An antibody Fv against a YdaS family helix-turn-helix protein

The surface this antibody covered was a patch of short helices and connecting loops on a YdaS family helix-turn-helix protein from Burkholderiaceae. It mixed small polar side chains with aromatic and basic ones.

The target sequence was: MKLADYLASNRISQTSLATFLGVTQGRVWQWLNGEPVTPKHCPRIEMWSNRQVRCEELNDTVDWSVLRSQDAGQANEISAGV

The starting Fv was: VH: QVHLVQSGSELKKPGASVKVSCKASGYTLTNSVIKWVRQAPGQGLEWMGWIEAEFGDPAYAQGFTGRFVFSLDTSVDTAFLEISSLKTEDTGIYYCATTIYIPRPGHPPDGEISEVWGRGTLVTVSS VL: QSVLTQPPSASGTPGQSVNISCSGSSSNIGALDVYWYQQLPGTAPKLLIYRDDERPSGVPDRFSGSKSDTSASLAISGLRSEDEADYYCATWDVSLPAFLFGGGTKLTVL

A model of the two together, with the target as the first chain:
């Protein structure tokens, strides 16, 4: 799901997301208008959205596949260690 | 429980410098945006700019891109505004402010917004 | 003058409703969240409204915000003498870019 669609369908303001992340609303607006989301915030938004918004959707310039190997593996010891 | 405690009033002559402090109490500034606002005597509110603690990059409104410096010391949860080469038109009250996210039980995206302001620091520049 | 335009003054009597307008553009009110601030005499501003119509905890429900196109309005119902203050609209502008305050409206309760 795109970030803009998630905010609209859940009636969440740009200000609320900006405050949650500790960034300005202007920065959130840039992200909603085509700027890739800062890589460190992508996992935070994915978790915050209950995985409805994915890191790949937020920033396609980064390879997120390392984070997805846990989804394919069962009994992944790395998951237990975090 | 969150407070922004600003430094006391300053009386300065033109050409001097001043450093205004804004200390957070009951809150850490590590993931915060600190806004600075000026109010000249009898005038409205004027946004000066902000500093994002995470990025360390201050941003300044037009008209504040020279003699005004925002800084942050997260080890003591204090934001600073420094004004150099003071002019009489710099006379006014200087506020710091930050926005607080208050999560609601059960659904984090439904959090509330609160905003905390310092009481302001009067800077008087007079010959 | 201010990019966000407010009337310089407004007035009402106790118990009435009053609206304070804020006119902007497609690069600010038309694009981004509108904030409203109350400034009582001799005090720091206080946030009344964010996200066009949301109130922080502790703000009475007689304060309400609305937005249509490039204009916003603060409504105060059941007007009280303690509502006598300066009121500012504010928003981000994507073209400057900057955070903007309106020029302010002095509300008198007669």
């Amino acid at each position: 799901m795109k970030l803009a669609d998630y905010l609209a369908s859940n009636r969440i303001s740009q200000t609320s997301l900006a405050t949650f992340l500790g960034v300005t609303q202007g920065r959130v607006w840039q992200w909603l208008n085509g700027e890739p989301v800062t890589p460190k915030h992508c996992p935070r938004i994915e978790m915050w959205s209950n995985r409805q918004v994915r890191c790949e959707e937020l920033n396609d310039t980064v390879d997120w596949s390392v984070l997805r190997s846990q989804d394919a593996g069962q009994a992944n010891e790395i998951s237990a260690g975090v | 429980q969150v407070h922004l405690v600003q430094s006391g009033s300053e009386l300065k002559k033109p050409g001097a410098s001043v450093k205004v402090s804004c200390k957070a109490s009951g809150y850490t500034l590590t993931n915060s945006v600190i806004k600075w606002v000026r109010q000249a005597p009898g005038q409205g509110l004027e946004w000066m700019g902000w500093i994002e603690a995470e990025f360390g990059d201050p941003a300044y409104a037009q008209g504040f891109t020279g003699r005004f410096v925002f800084s942050l010391d997260t080890s003591v949860d204090t934001a600073f505004l420094e004004i150099s080469s003071l002019k009489t038109e710099d006379t006014g009250i200087y506020y710091c402010a930050t926005t607080i996210y208050i999560p609601r039980p059960g659904h984090p995206p439904d959090g509330e917004i609160s905003e905390v302001w310092g009481r302001g620091t009067l800077v008087t520049v007079s010959s | 003058q201010s990019v966000l335009t407010q009337p310089p003054s407004a007035s009402g009597t106790p118990g009435q409703s009053v609206n304070i307008s804020c006119s902007g553009s497609s690069s600010n009110i038309g694009a981004l969240d509108v904030y409203w601030y109350q400034q009582l005499p001799g005090t720091a501003p206080k946030l009344l409204i964010y996200r066009d119509d949301e109130r922080p905890s502790g703000v009475p429900d007689r304060f309400s915000g609305s937005k249509s196109d490039t204009s916003a309005s603060l409504a105060i119902s059941g007007l009280r003498s303690e509502d006598e203050a300066d009121y500012y609209c504010a928003t981000w502008d994507v073209s400057l870019p900057a955070f903007l305050f309106g020029g302010g409206t002095k509300l008198t309760v007669l």

Binder residues carry H: for the heavy chain or L: for the light, and target residues have no prefix. Numbering is sequential along each chain. All structures and outcomes here were predicted by computer, and none was checked at the bench.

With the starting Fv as the current lead, the first mutant combined H:Phe55Trp and H:Tyr101Asp. The phenylalanine, in CDR-H2, lay against Arg27 and Thr38, and the tyrosine, in CDR-H3, against Ser16, Thr19 and Phe20. The pair was predicted to be deleterious and was dropped. No reliable bound structure emerged. Putting a charge beside Phe20 may have been costly, though the bulkier tryptophan could also have contributed.

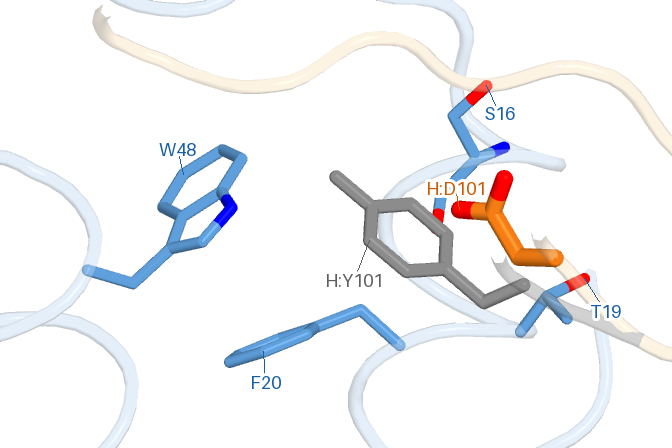
H:Tyr101Asp is shown with Ser16, Thr19, Phe20 and Trp48, with the old side chain gray, the new one orange and target residues blue. The close-ups each come from a single predicted structure, whose polar contacts are dashed; the text goes by what most predictions agree on, which may be fewer bonds.

Next came H:Glu54Ile with L:Asp33Tyr. The CDR-H2 glutamate formed a salt bridge with Lys40 and a hydrogen bond to His41, while the CDR-L1 aspartate hydrogen-bonded to Thr15 and Gln25. This mutant was expected to be a weaker binder. Its placement on the target was uncertain, perhaps because both mutations removed acids that had polar partners.

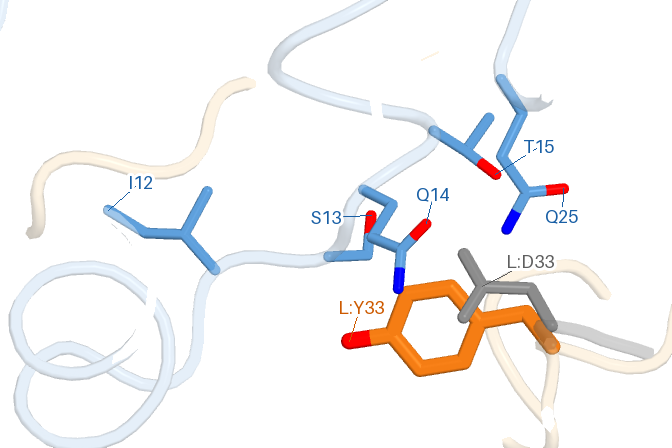
L:Asp33Tyr is laid onto the earlier pose beside Ile12, Ser13, Gln14, Thr15 and Gln25.

H:Ser32Asn changed a CDR-H1 residue that only grazed Gly22. It was predicted to be neutral and was not kept. Hydrogen bonds shifted elsewhere, but the asparagine found no lasting partner, suggesting a peripheral position.

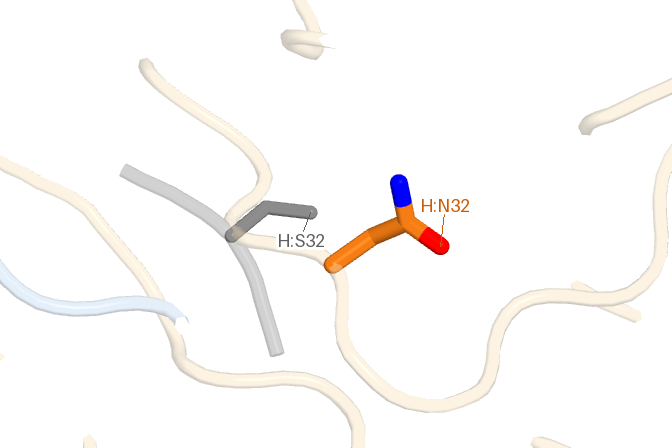
H:Ser32Asn is shown, with no target residue near enough to draw.

Another mutant joined H:Asn31Asp, H:Phe55Ile and L:Tyr50Gln. The CDR-H1 asparagine brushed Gly22, the phenylalanine rested on Arg27 and Thr38, and the framework tyrosine had no consistent contact. Binding was computed to be about unchanged, so the current lead stayed. The aspartate formed a salt bridge with Arg44, the isoleucine scarcely reached Lys40, and the glutamine remained uninvolved. Gains and losses may have cancelled.

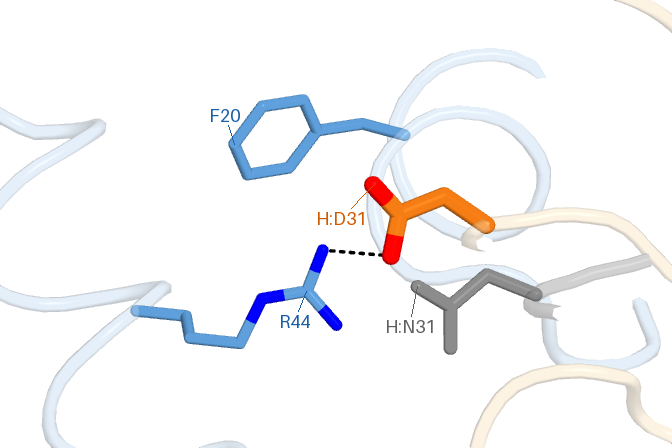
H:Asn31Asp is shown with Phe20 and Arg44.

In CDR-L3, L:Val94Thr altered a residue resting on Trp29. The mutation was predicted to be tolerated, without displacing the current lead. Threonine kept the contact, probably because its branched shape resembles valine's.

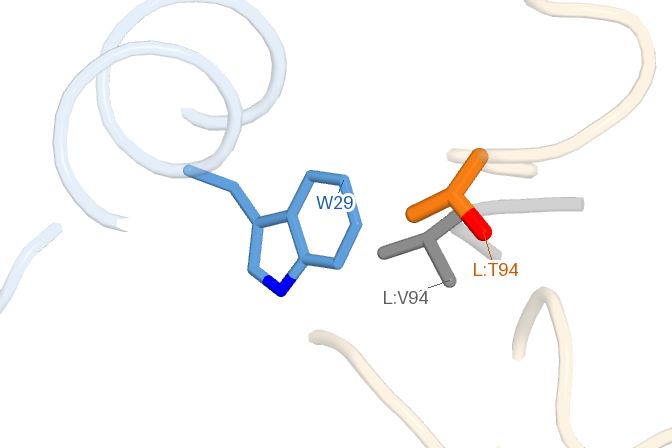
L:Val94Thr appears beside Trp29.

H:Trp50Phe was then paired with H:Asp110Tyr. The CDR-H2 tryptophan packed against Thr24, whereas the CDR-H3 aspartate had no regular partner. The predicted effect was neutral, and neither was retained. Phenylalanine still met Thr24 and tyrosine just skimmed Asn10, so a smaller ring seemed sufficient at H:50.

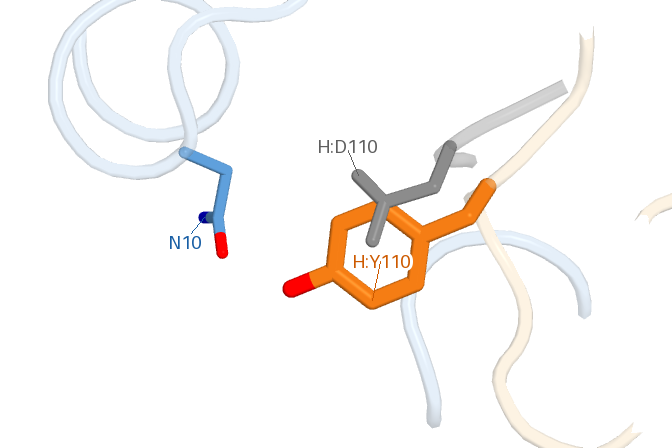
H:Asp110Tyr is shown near Asn10.

H:Thr99Leu replaced a CDR-H3 threonine that lay against Thr19. It was predicted to improve binding, and this mutant became the current lead. Leucine met the same residue, while L:Asp33 lost its hydrogen bond to Gln25. The larger, nonpolar side chain may have fitted Thr19 more snugly, although the contacts alone did not explain the gain.

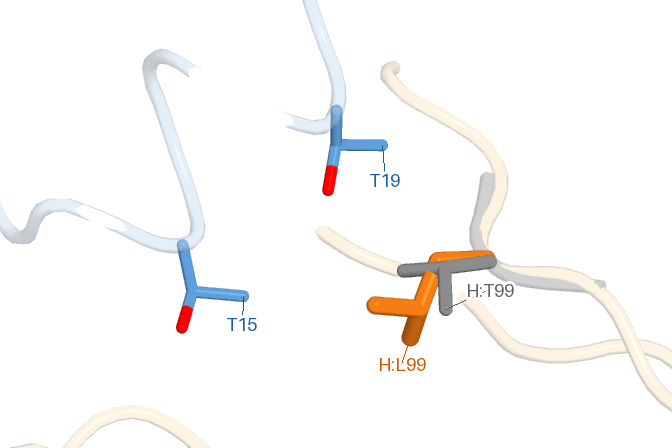
H:Thr99Leu is shown with Thr15 and Thr19.

On that background came H:Asn31Glu and H:Phe55Asn. Both old residues made only glancing contacts, the asparagine with Leu21, Gly22 and Lys40, and the phenylalanine with Val23 and Thr38. The combination was predicted to be neutral and was set aside. Glutamate paired with Arg44, and H:Asn55 had no stable contact. Again, an acid at H:31 brought no net gain when the ring at H:55 was also removed.

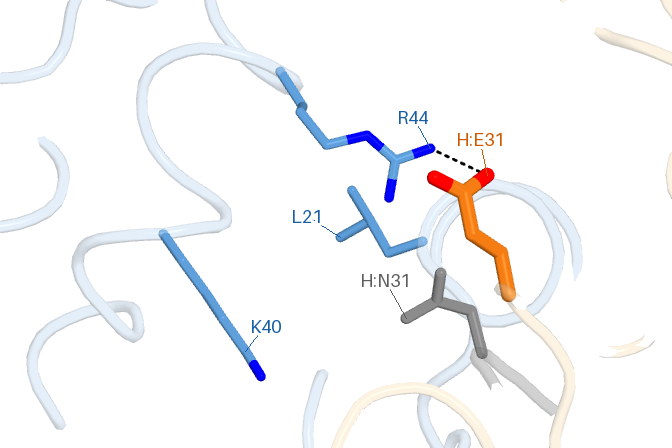
H:Asn31Glu appears with Leu21, Lys40 and Arg44.

L:Asp33Ser changed an aspartate that, in the current lead, only brushed Ser13 and Thr15. It was predicted to be severely damaging. The complex could no longer be modelled with confidence. Such faint contacts did not explain the loss, but the negative charge may have mattered near the helix beginning at Gln14, since the first turn of a helix exposes backbone NH groups.

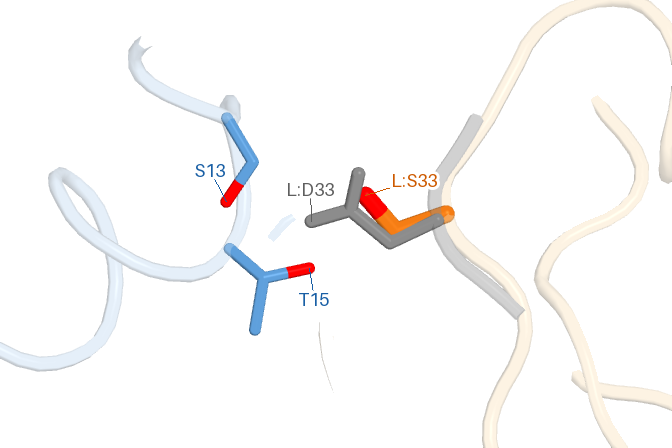
L:Asp33Ser is laid onto the earlier pose beside Ser13 and Thr15.

H:Tyr101Trp enlarged the ring lying on Thr19 and Phe20. Predicted binding hardly changed, and tyrosine was retained. Tryptophan covered the same residues plus Ser16, suggesting that either aromatic suited this helix face.

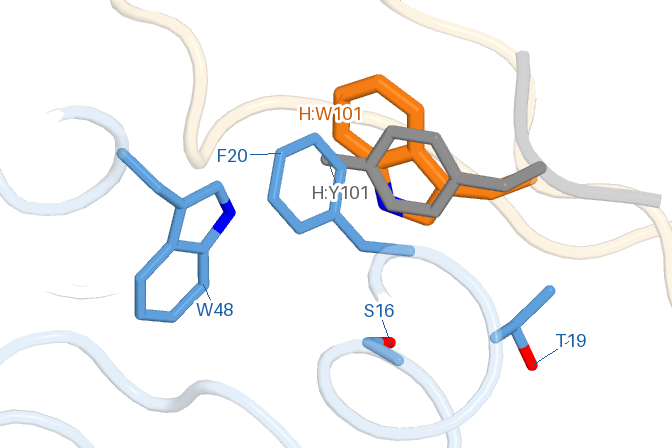
H:Tyr101Trp is shown with Ser16, Thr19, Phe20 and Trp48.

H:Tyr101Lys exchanged that same ring on Thr19 and Phe20 for a flexible, charged chain. This was computed to be unfavorable. Lysine made only light contact with Ser16 and Thr19, while H:Leu99 lost Thr19 and L:Tyr35 lost Thr15. Alongside the tryptophan and aspartate mutants, this suggested that the site preferred a broad, uncharged ring.

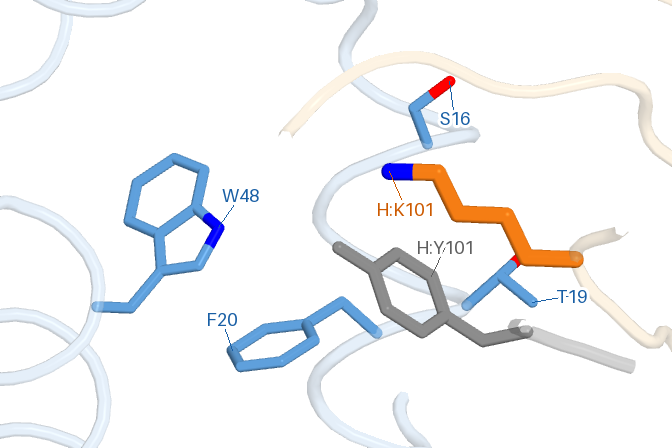
H:Tyr101Lys is shown with Ser16, Thr19, Phe20 and Trp48.

The next mutant carried H:Asn31Arg and L:Leu96Ile. The asparagine grazed Leu21, Gly22 and Lys40, and the CDR-L3 leucine had no persistent contact. Together they were predicted to be beneficial, and both entered the current lead. Arginine packed against Arg44 despite their like charges, while isoleucine stayed out of the interface. Arginines can stack their flat ends, and H:Glu54, which now also paired with Arg44, may have eased the repulsion. Neither mutation was tested alone.

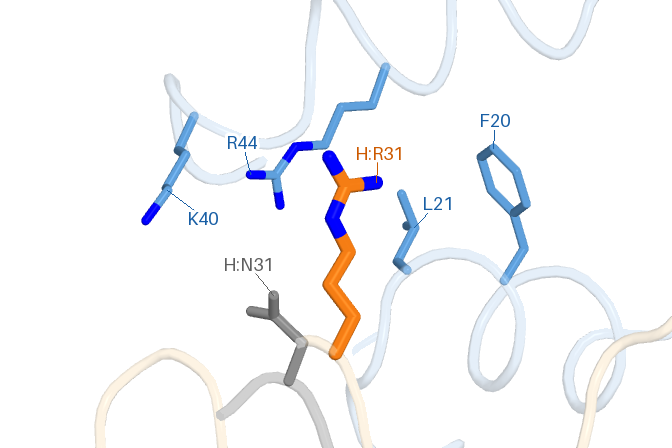
H:Asn31Arg appears with Phe20, Leu21, Lys40 and Arg44.

H:Arg31Glu was then combined with L:Asp33Tyr. The arginine lay on Arg44, and the aspartate hydrogen-bonded to the side chain and backbone of Thr15 and, through its own backbone, to Gln25. A much weaker binder was expected. No dependable pose was found. Because glutamate at H:31 had been tolerated earlier, losing the aspartate seemed the likelier cause.

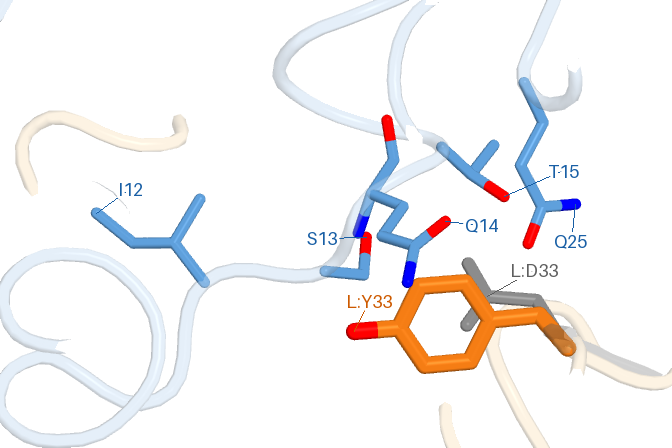
L:Asp33Tyr is overlaid on the earlier pose with Ile12, Ser13, Gln14, Thr15 and Gln25.

In CDR-L2, L:Arg51Leu replaced an arginine that touched Arg11 and Ser13 and hydrogen-bonded to the Arg11 backbone. The mutation was predicted to impair binding, leaving the current lead in place. Leucine kept only Ser13, so losing the hold on Arg11 probably mattered in this background.

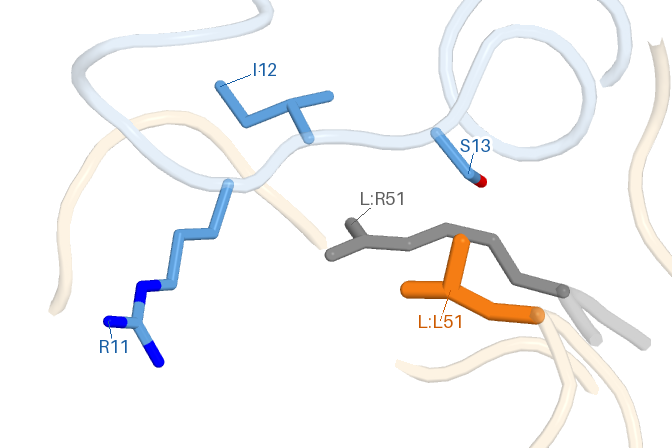
L:Arg51Leu is shown with Arg11, Ile12 and Ser13.

H:Arg31His, H:Glu54Phe and H:Leu99His arrived together. The arginine rested on Arg44, the glutamate formed salt bridges with Lys40 and Arg44, and the leucine met Thr19. The set was predicted to be strongly deleterious. It gave no trustworthy complex. Removing the acid from a basic patch was a plausible cause, but could not be separated from the other mutations.

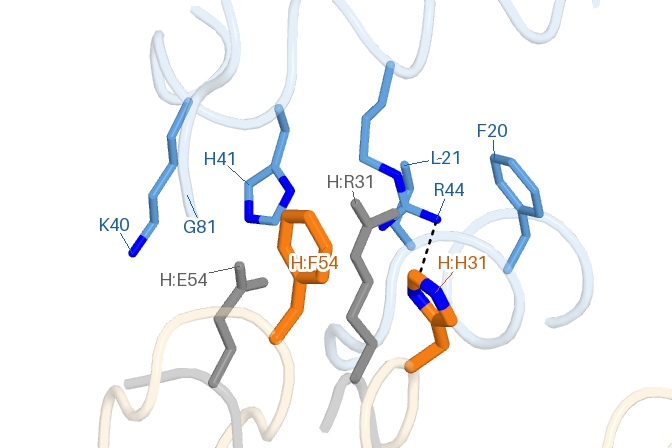
H:Arg31His and H:Glu54Phe appear with Phe20, Leu21, Lys40, His41, Arg44 and Gly81.

Then came L:Asp33Glu with L:Trp92Glu. The aspartate hydrogen-bonded to Thr15 and Gln25, and the CDR-L3 tryptophan lay across Thr24 and Gln25. This pair was predicted to be advantageous and was carried forward. L:Glu33 kept those bonds, touched Ser13 and reached the Gln14 backbone, while L:Glu92 hydrogen-bonded to the backbones of Gln25 and Gly26. Each acid apparently capped the start of a helix, though their separate contributions were unknown.

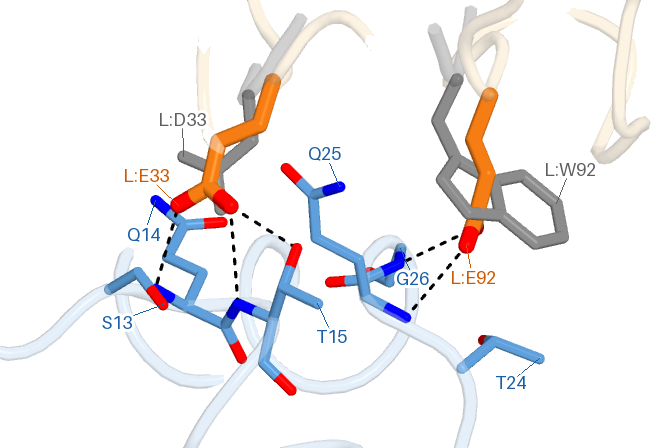
L:Asp33Glu and L:Trp92Glu are shown with Ser13, Gln14, Thr15, Thr24, Gln25 and Gly26.

The following mutant combined H:Phe55Tyr, L:Glu33Asp and L:Arg51Leu. The phenylalanine now rested on Lys40, the glutamate engaged Ser13 through Thr15 and Gln25, and the arginine held Ser13 and the Arg11 backbone. The combination was computed to be favorable and became the current lead. Tyrosine stayed on Lys40, aspartate kept Thr15 and Gln25, and leucine kept Ser13. Elsewhere some hydrogen bonds were lost, but H:Arg31 gained Leu21, L:Ala31 gained Trp29 and L:Leu32 gained Gly26. Since L:Arg51Leu alone had been unfavorable, its cost was either outweighed or dependent on background. The contacts did not settle which.

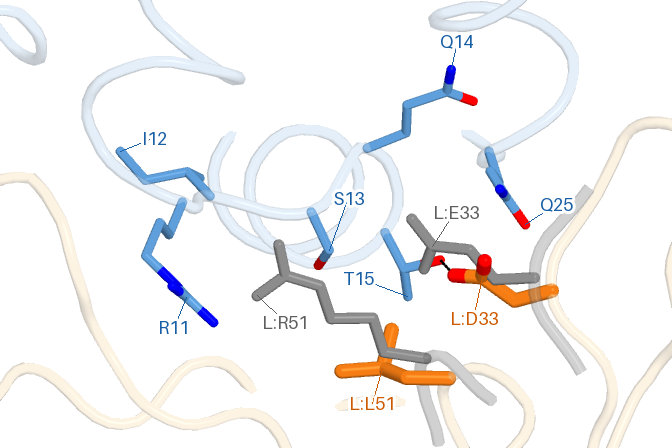
L:Glu33Asp and L:Arg51Leu appear with Arg11, Ile12, Ser13, Gln14, Thr15 and Gln25.

L:Glu92Asp shortened the acid that packed against Gln25 and bonded to the Gln25 and Gly26 backbones. It was predicted to be highly damaging and was discarded. Aspartate kept only the bond to Gln25, and H:Glu52 lost its salt bridge with Arg27. The shorter chain probably could not cap this helix fully, and the Fv may have shifted as a result.

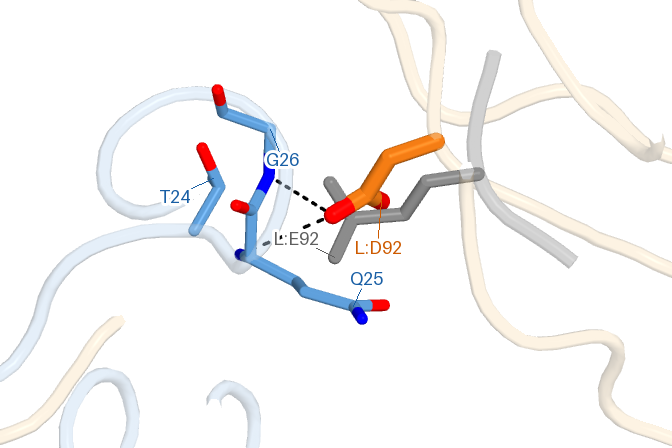
L:Glu92Asp is shown with Thr24, Gln25 and Gly26.

The best design overall therefore carried H:Asn31Arg, H:Phe55Tyr, H:Thr99Leu, L:Arg51Leu, L:Trp92Glu and L:Leu96Ile. It was expected to be a far stronger binder than the starting Fv, and its interface was modelled with confidence.

Its sequence was: VH: QVHLVQSGSELKKPGASVKVSCKASGYTLTRSVIKWVRQAPGQGLEWMGWIEAEYGDPAYAQGFTGRFVFSLDTSVDTAFLEISSLKTEDTGIYYCATLIYIPRPGHPPDGEISEVWGRGTLVTVSS VL: QSVLTQPPSASGTPGQSVNISCSGSSSNIGALDVYWYQQLPGTAPKLLIYLDDERPSGVPDRFSGSKSDTSASLAISGLRSEDEADYYCATEDVSIPAFLFGGGTKLTVL

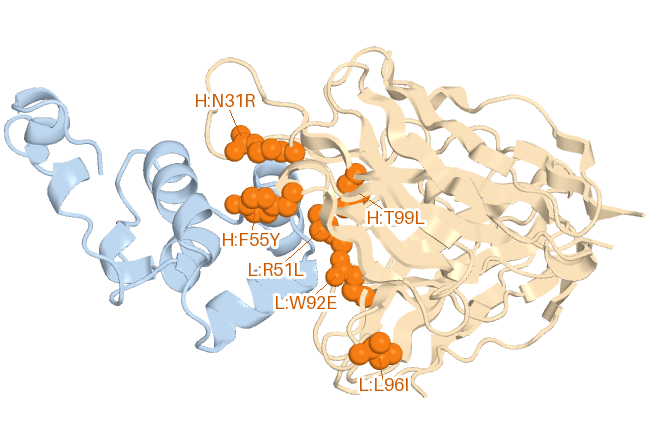
The whole final complex is shown with the target pale blue, the binder pale orange and side chains that differ from the start as orange spheres.

So what did this target want? The predictions favored acids facing the starts of its helices: aspartate or glutamate at L:33 near Thr15, and the longer glutamate at L:92 near Gln25 and Gly26. Over Thr19 and Phe20 they favored leucine at H:99 and an aromatic ring at H:101. The best model also matched Arg27, Lys40 and Arg44 with H:Glu52 and H:Glu54, covered Thr24 with H:Val33 and H:Trp50, and covered Trp29 with small or aliphatic light-chain residues. H:Arg31, H:Tyr55, L:Leu51 and L:Ile96 were favored only within combinations.

Conservative swaps at H:50 and L:94 were predicted to be tolerated. The predictions argued against a charge at H:101, against removing the acid at L:33 or shortening the one at L:92, and, from combined mutants only, against a hydrophobic residue at H:54.